The target is a transcriptional activator from Methanobrevibacter, possibly a single domain of it: MQIQDKIIPDQKIAVINYKGPISDLEVLLSKLMDWVETEEIKTIGEPFIIYYSPRHSVNQGDAVFDVGIAIEGNAQAKDIIKTADLFEHGVLSGIHEGSIDNILDSYDTMVKVAQENNYDIIGSPTEVLVKNIHNADSEEEYITEIRLPIIKM

The starting binder is a nanobody (VHH) of 123 residues: EVQLLESGGGEVQPGGSLRLSCAASGFTFSRSIMSWYRQAPGKQREWVSTILFNGGTKYAESVKGRFTISRDNAKNTLYLQMSSLRAEDTAVYYCARLLNLYRSSELDNADVWGQGTLVTVKP

In silico complex, binder last:
Amino acid sequence: MQIQDKIIPDQKIAVINYKGPISDLEVLLSKLMDWVETEEIKTIGEPFIIYYSPRHSVNQGDAVFDVGIAIEGNAQAKDIIKTADLFEHGVLSGIHEGSIDNILDSYDTMVKVAQENNYDIIGSPTEVLVKNIHNADSEEEYITEIRLPIIKM
Amino acid sequence: EVQLLESGGGEVQPGGSLRLSCAASGFTFSRSIMSWYRQAPGKQREWVSTILFNGGTKYAESVKGRFTISRDNAKNTLYLQMSSLRAEDTAVYYCARLLNLYRSSELDNADVWGQGTLVTVKP
Repeated sequence: MQIQDKIIPDQKIAVINYKGPISDLEVLLSKLMDWVETEEIKTIGEPFIIYYSPRHSVNQGDAVFDVGIAIEGNAQAKDIIKTADLFEHGVLSGIHEGSIDNILDSYDTMVKVAQENNYDIIGSPTEVLVKNIHNADSEEEYITEIRLPIIKM
Repeated sequence: EVQLLESGGGEVQPGGSLRLSCAASGFTFSRSIMSWYRQAPGKQREWVSTILFNGGTKYAESVKGRFTISRDNAKNTLYLQMSSLRAEDTAVYYCARLLNLYRSSELDNADVWGQGTLVTVKP
């Protein structure tokens, strides 16, 4: 697993803030990407999910998460899609390859690396969908970047 | 119980200075993102400034160069040093804790608010 620390710069983002079933994630992602295409929004990087509730420790109907993407320029909010300014911050970045079914093993590895480097994990994780159902032929080709917000102790 | 309490507001002449304080309790202040907002009479609440866990600062364009946000993690206190005050700075100033690493114009990403402190810049 490739793990590195890096700085995420200030970015404009489009985001859907959601509370509900985690199974709605694909519908929300599709709504966001349809808006990007229809409004001809220029994007930076891949869509991401910010988890405010733990992935596997909450009732499937009670998840709290954002679905988002970094954008260039000013875009007008529409329906459930809001625009926001993401602040510059440090992260521990880890690349998870393959199905998300075993992603908790990648999280465990990253937490150990943070501990070894005296990093303090200070926020909700972000999962960047580098390769997913929309651009991969199988779950085995999925690539997910896990970002844990950190400060050095 | 999470609480934020602003102080330091008052009346000041144009060009004057004022320092606002926000006392925080009931959470780990040093791991929080803290912001100042303000609301002028008849206007929507607007973002003023944010300080991140690592001390990084951001400012609204209208206050950049005149206001300084800071924090004292040992005292669980957020500050806003205001200088070169203008009539348009008259507002109730609120401190807030942000839920996430971004701000939105709709203010729905702040989960704790203080009750506010009034700053009046005389005409």

The site consists mostly of target strands. In the starting design, CDR3 residues L101 and R103 pair their backbones with target F87 and D85, while Y102, between them, lies against a largely hydrophobic patch. CDR2 touches target D10, F87, I122 and I151, and CDR1 reaches target D120. Numbering is sequential along each chain and follows no antibody scheme. All structures and effects on binding described here are computed predictions, not laboratory measurements.

Round 1 introduces L101Q+Y102P into the starting design, the first incumbent. Besides its backbone bond, binder L101 rests against target H89 and P149, while Y102 contacts target I13, V15, A84 and L86 and hydrogen-bonds to D66. The variant ranks far lower and cannot be placed reliably on the target. Exchanging a leucine for a polar amide and removing the aromatic ring probably strips out much of the hydrophobic contact, though the two effects cannot be separated.

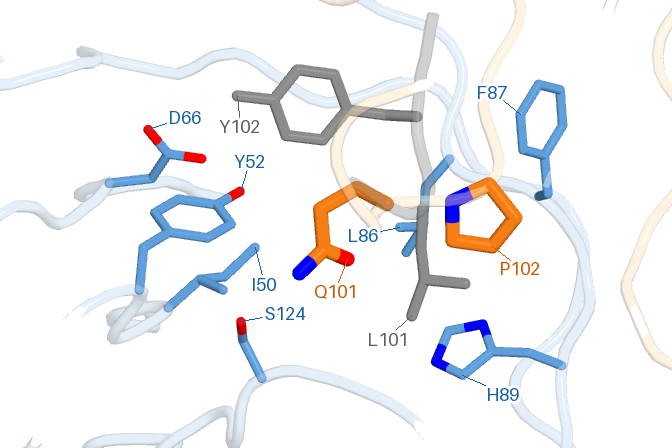
L101Q+Y102P laid onto the incumbent's pose, with old side chains in gray, new ones in orange, and target residues including D66, L86, F87 and H89 in blue. The close-ups each come from a single predicted structure, whose polar contacts are dashed; the text follows the consensus of the predictions, so the two can differ.

Round 2 tries L99P, at a CDR3 position where leucine only grazes target Y52. This design is predicted to bind better and becomes the incumbent. Proline makes the same marginal contact, and elsewhere binder R31 gains a hydrogen bond to the backbone of target I121. With so little changed locally, the benefit may come from proline restricting the loop to a shape that suits the site.

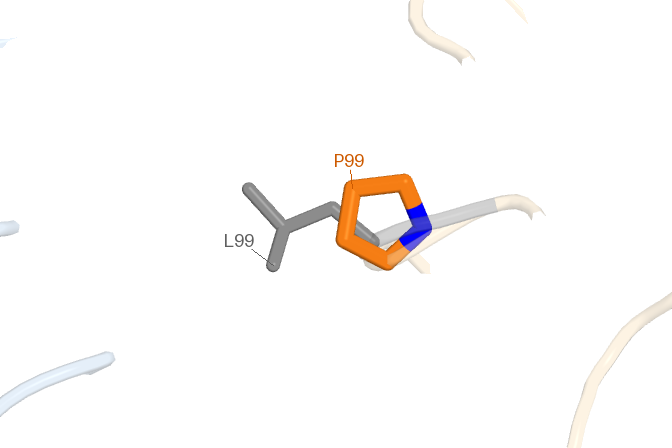
L99P, with no target residue near enough to be drawn.

Round 3 combines F53Y+R103E. Binder F53 lies against target I122 and I151, and R103 makes both a backbone bond and a salt bridge with target D85 while leaning on F87. The pair ranks lower and is dropped. Y53 keeps the same partners and E103 keeps the backbone bond and the F87 contact, but the salt bridge is gone and several other contacts shift. Placing a carboxylate beside target D85 is a likely cost, although the tyrosine may also contribute.

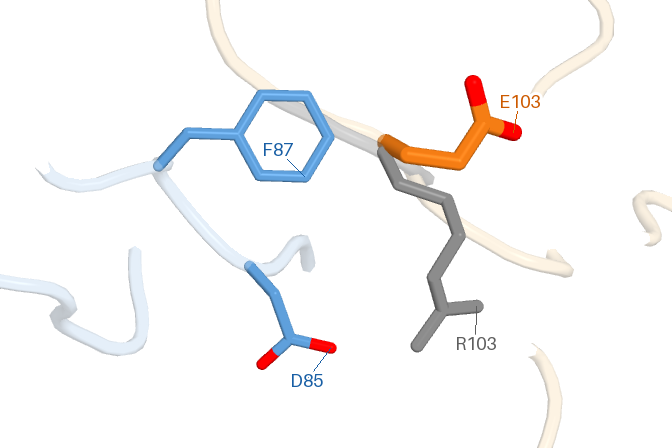
R103E beside target D85 and F87.

In round 4 the mutations are N100G+R103K. Binder N100 touches and hydrogen-bonds to target Y52, and R103 holds target D85 and F87. Predicted binding is far worse, and no dependable pose emerges. Lysine preserves the positive charge but lacks arginine's flat guanidinium group, while glycine removes a side chain and loosens the backbone. Either could be responsible.

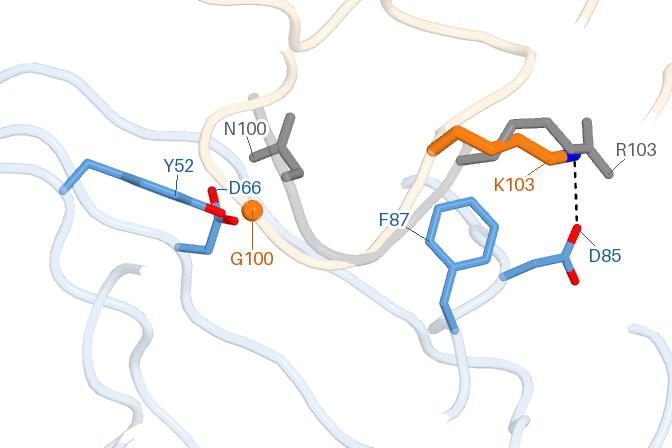
N100G+R103K with target Y52, D66, D85 and F87.

Round 5 makes N100G alone, replacing the asparagine that bonds to target Y52. It ranks far below the incumbent. Glycine only brushes Y52, so the lost hydrogen bond and packing, perhaps with added loop flexibility, are the likely cause. This mutation could account for the drop in round 4, which therefore says little about lysine at 103.

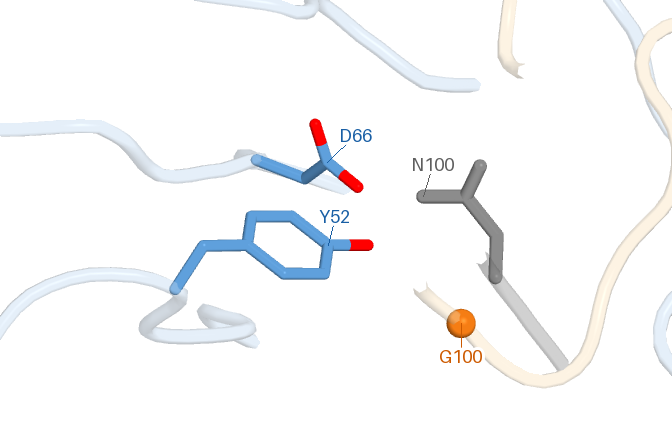
N100G near target Y52 and D66.

Round 6 tests N100G+S104F. The incumbent's N100 still bonds to target Y52, while its S104 hardly reaches target T83 and A84. The combination ranks higher, and both mutations are carried forward. F104 now lies against target V15 and K82, binder S105 gains a hydrogen bond to the backbone of target A84, and binder L107 meets K82. The hydrogen bonds from binder N100, R31 and Y102 to target Y52, I121 and N17, respectively, are lost. Because N100G alone does so poorly, the credit goes to S104F, whose ring probably covers the valine and the aliphatic stem of the lysine. Whether F104 would do better still with N100 retained is untested.

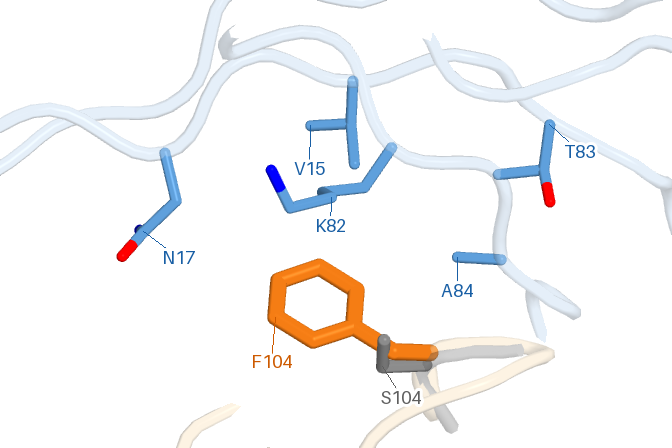
S104F among target V15, N17, K82, T83 and A84.

Round 7 brings R103L+S105Y. Binder R103 engages target D85 and F87, and S105 hydrogen-bonds to target T83, through both backbone and side chain, and to the backbone of A84. The variant is predicted to bind far worse and has no trustworthy placement. Leucine cannot form the salt bridge, and tyrosine may be too large for the close polar fit that serine makes.

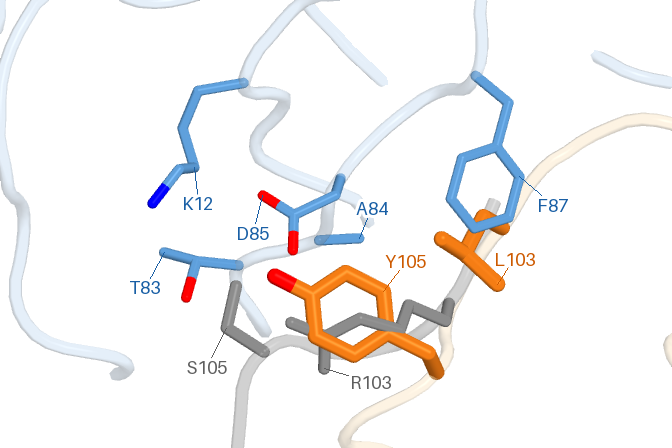
R103L+S105Y laid onto the incumbent's pose, with target K12, T83, A84, D85 and F87.

Round 8 changes only the arginine that bridges to target D85 and rests on F87, with R103I. The design falls far below the incumbent, and its position on the target is uncertain. Loss of the salt bridge is unlikely to be the whole explanation, since the glutamate variant of round 3 loses it too and keeps its pose, albeit in an earlier background. The position may prefer a long, flexible, polar side chain to a branched hydrophobic one.

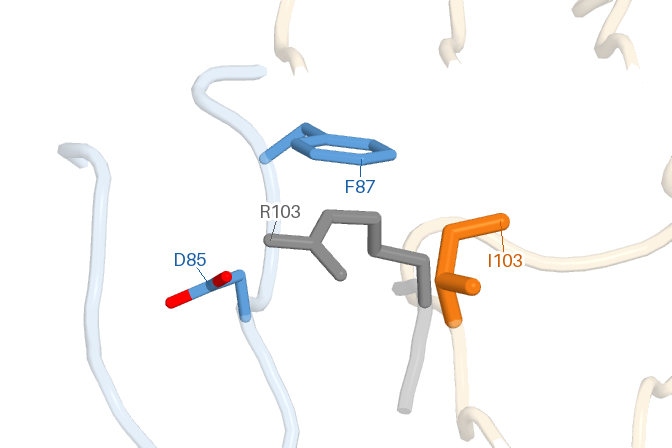
R103I next to target D85 and F87.

Round 9 moves to CDR1 with R31V, where the arginine forms a salt bridge with target D120 and touches I122. The result is a lower rank. Valine makes no consistent contact with the target, presumably because it is short and has no charge to offer D120. The penalty is smaller than for R103I, suggesting that R31 has a supporting role.

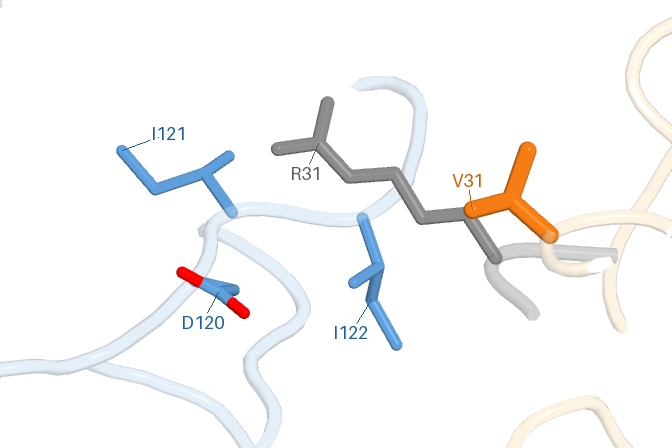
R31V with target D120, I121 and I122.

Round 10 applies F104V to the ring that covers target V15 and K82. Binding is predicted to be far worse. Valine still touches K82 but no longer reaches V15. Binder S105 also loses hydrogen bonds to target T83 and A84, and R103 loses its packing against target D85, while Y102 regains its bond to target N17. Hydrophobicity alone seems insufficient here: the larger side chain probably helps seat the neighboring stretch of CDR3.

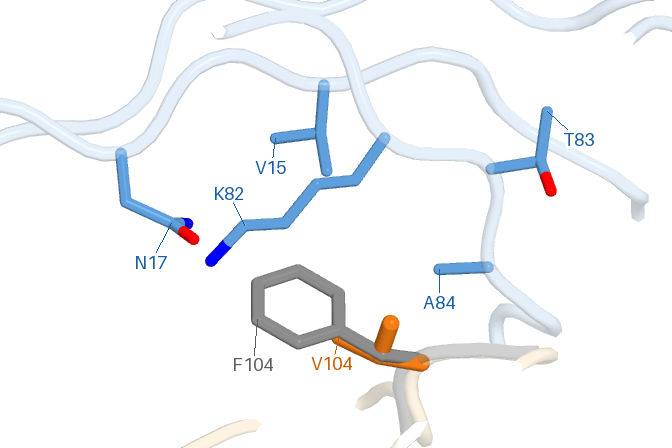
F104V facing target V15, N17, K82, T83 and A84.

Round 11 alters CDR2 with F53M+K58Y. Binder F53 contacts target I122 and I151, and K58 forms a salt bridge with target D10 while touching F87. This variant is predicted to bind better and takes over as the incumbent. M53 keeps only the I122 contact. Y58 lies against target D10 and F87 and hydrogen-bonds to D10 and to the backbone of E88. A ring with a hydroxyl plausibly suits this mixed aromatic and polar surface, but neither mutation is tested alone, so the gain belongs to the pair.

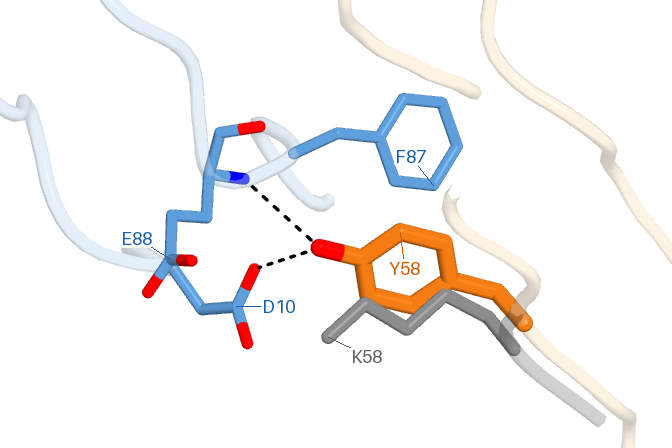
K58Y beside target D10, F87 and E88.

Round 12 makes R103D+S105D, at the binder residues that hold target D85 and F87 on one side and T83 and A84 on the other. It ranks far lower, with no convincing bound arrangement. Two new carboxylates near target D85 probably replace attraction with repulsion, and the change at 105 may also disturb the serine's hydrogen bonds.

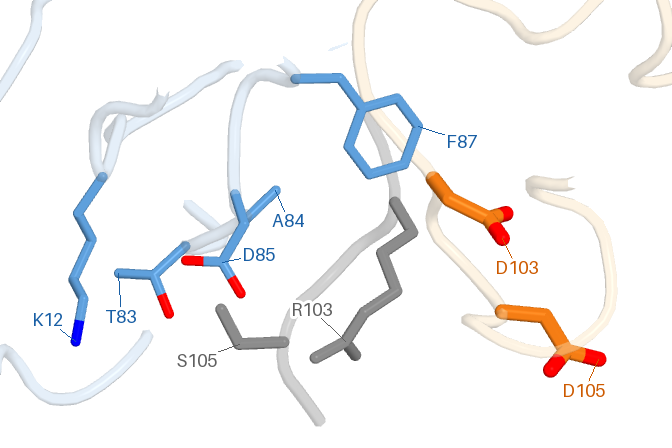
R103D+S105D with target K12, T83, A84, D85 and F87.

In round 13, P99A replaces a proline whose only contact is a glancing one with target Y52. The design is expected to bind far worse. Alanine has no stable target contact, and farther along the loop binder Y102 loses target V15 while S105 loses its bond to the target A84 backbone. Direct contacts at 99 cannot explain so large a drop. As in round 2, an effect of proline on loop shape is the plausible reading.

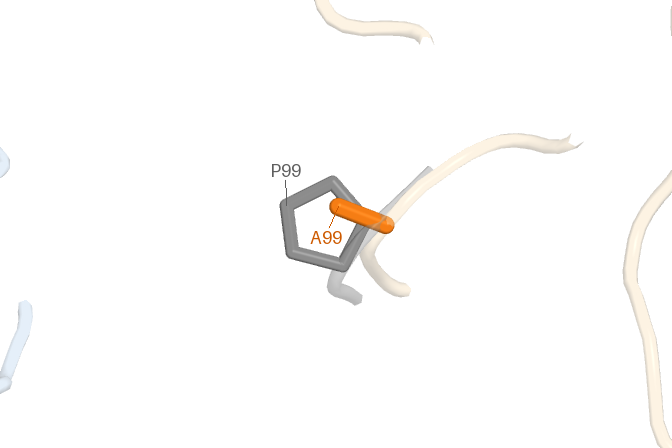
P99A, with no target residue close enough to appear.

Round 14 pairs Y58F+L101V. Binder Y58 hydrogen-bonds to target D10 and E88 and rests on F87, while L101 pairs with the F87 backbone and contacts target H89 and P149. The variant lands far below the incumbent, and its pose is unresolved. Phenylalanine lacks the hydrogen-bonding hydroxyl and valine has less reach than leucine, so both changes could contribute.

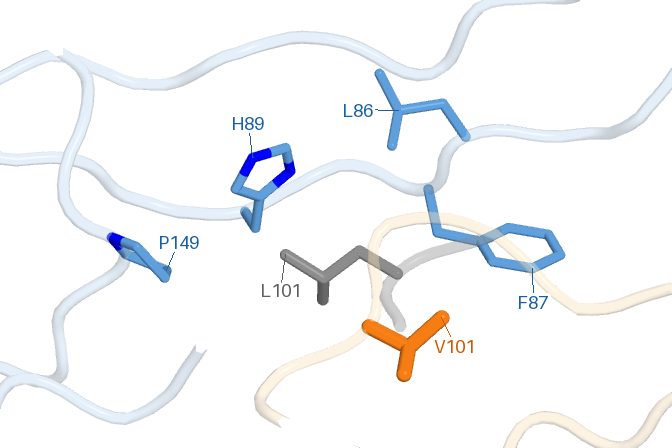
L101V among target L86, F87, H89 and P149.

Round 15 tries R103K+S105G, changing the arginine paired with target D85 and the serine bonded to target T83 and A84. Far worse binding is predicted, and no reliable complex forms in the model. Keeping a positive charge at 103 is not enough in this combination. The cause may be lysine's different geometry, glycine's flexibility and missing hydroxyl, or both.

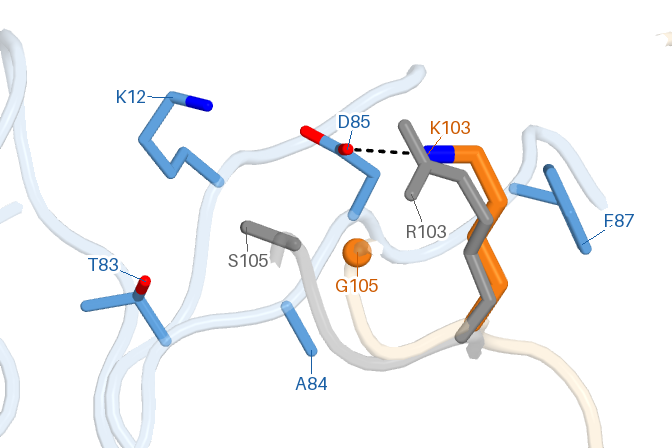
R103K+S105G alongside target K12, T83, A84, D85 and F87.

Round 16 introduces Y58K+L101P. The binder's tyrosine touches target D10, F87 and E88, and its leucine touches target F87, H89 and P149. This design ranks far lower. K58 restores the salt bridge to D10 and contacts F87 but lacks the bond to E88, while P101 retains the leucine's backbone bond and packing partners. These contacts do little to explain the size of the loss. Since earlier incumbents carry K58, backbone strain from the proline is a reasonable but unproven suspect.

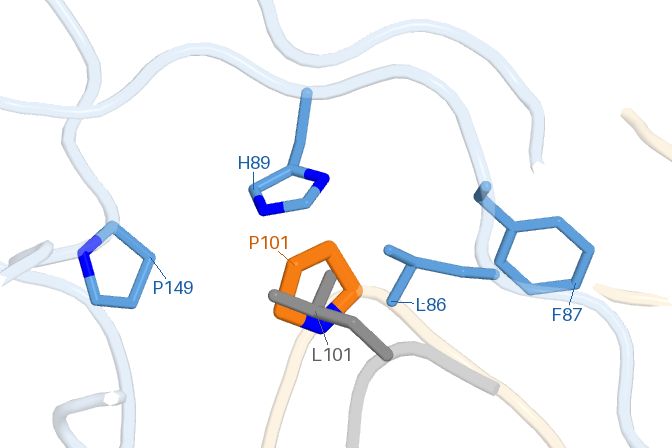
L101P with target L86, F87, H89 and P149.

Round 17 makes L101G, removing the side chain that sits against target H89 and P149. The variant is predicted to bind far worse and cannot be positioned with confidence. Glycine could in principle still bond to the backbone of target F87, so the result suggests that this pairing needs support from side-chain packing, a less flexible backbone, or both.

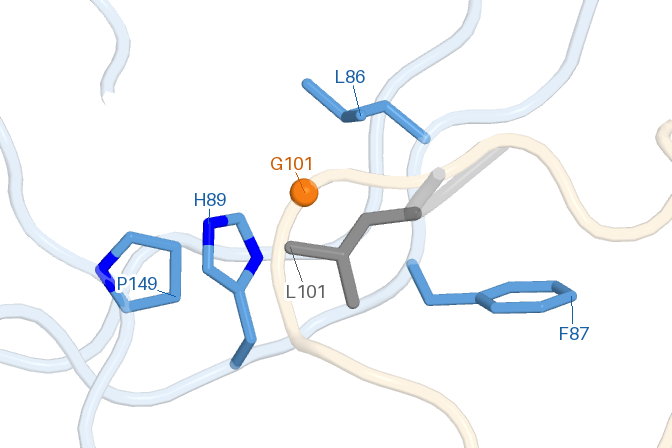
L101G near target L86, F87, H89 and P149.

The best design overall is the incumbent from round 11, carrying F53M+K58Y+L99P+N100G+S104F. It ranks far higher than the start, and its interface is predicted with confidence.

Its sequence is: EVQLLESGGGEVQPGGSLRLSCAASGFTFSRSIMSWYRQAPGKQREWVSTILMNGGTYYAESVKGRFTISRDNAKNTLYLQMSSLRAEDTAVYYCARLPGLYRFSELDNADVWGQGTLVTVKP

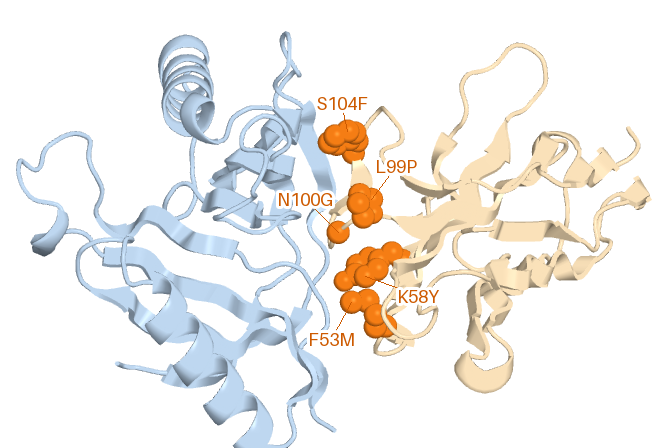
The whole final complex, with the target in pale blue, the binder in pale orange and the side chains that differ from the start as orange spheres.

The predictions favor a binder whose CDR3 runs along target T83 to F87, with backbone hydrogen bonds from binder positions 101, 103 and 105. The favored side chains there are leucine at 101 against target H89 and P149, arginine at 103 for target D85 and F87, and a small, hydrogen-bonding serine at 105. Between them sit two aromatic residues: Y102 covers the hydrophobic patch and bonds to target D66, and F104 spans target V15 and K82. Single mutations support the choices at 101, 103 and 104, whereas those at 102 and 105 rest on contacts and paired mutations. Proline at 99 is also favored, probably for shaping the loop.

Around this core, the predictions favor arginine at binder position 31 opposite target D120 and, as a pair, methionine at 53 against target I122 and tyrosine at 58 beside target D10, F87 and E88. They argue against shrinking binder residues 101 or 104, putting acidic or branched hydrophobic residues at 103, giving up P99, or using glycine at 100 without phenylalanine at 104.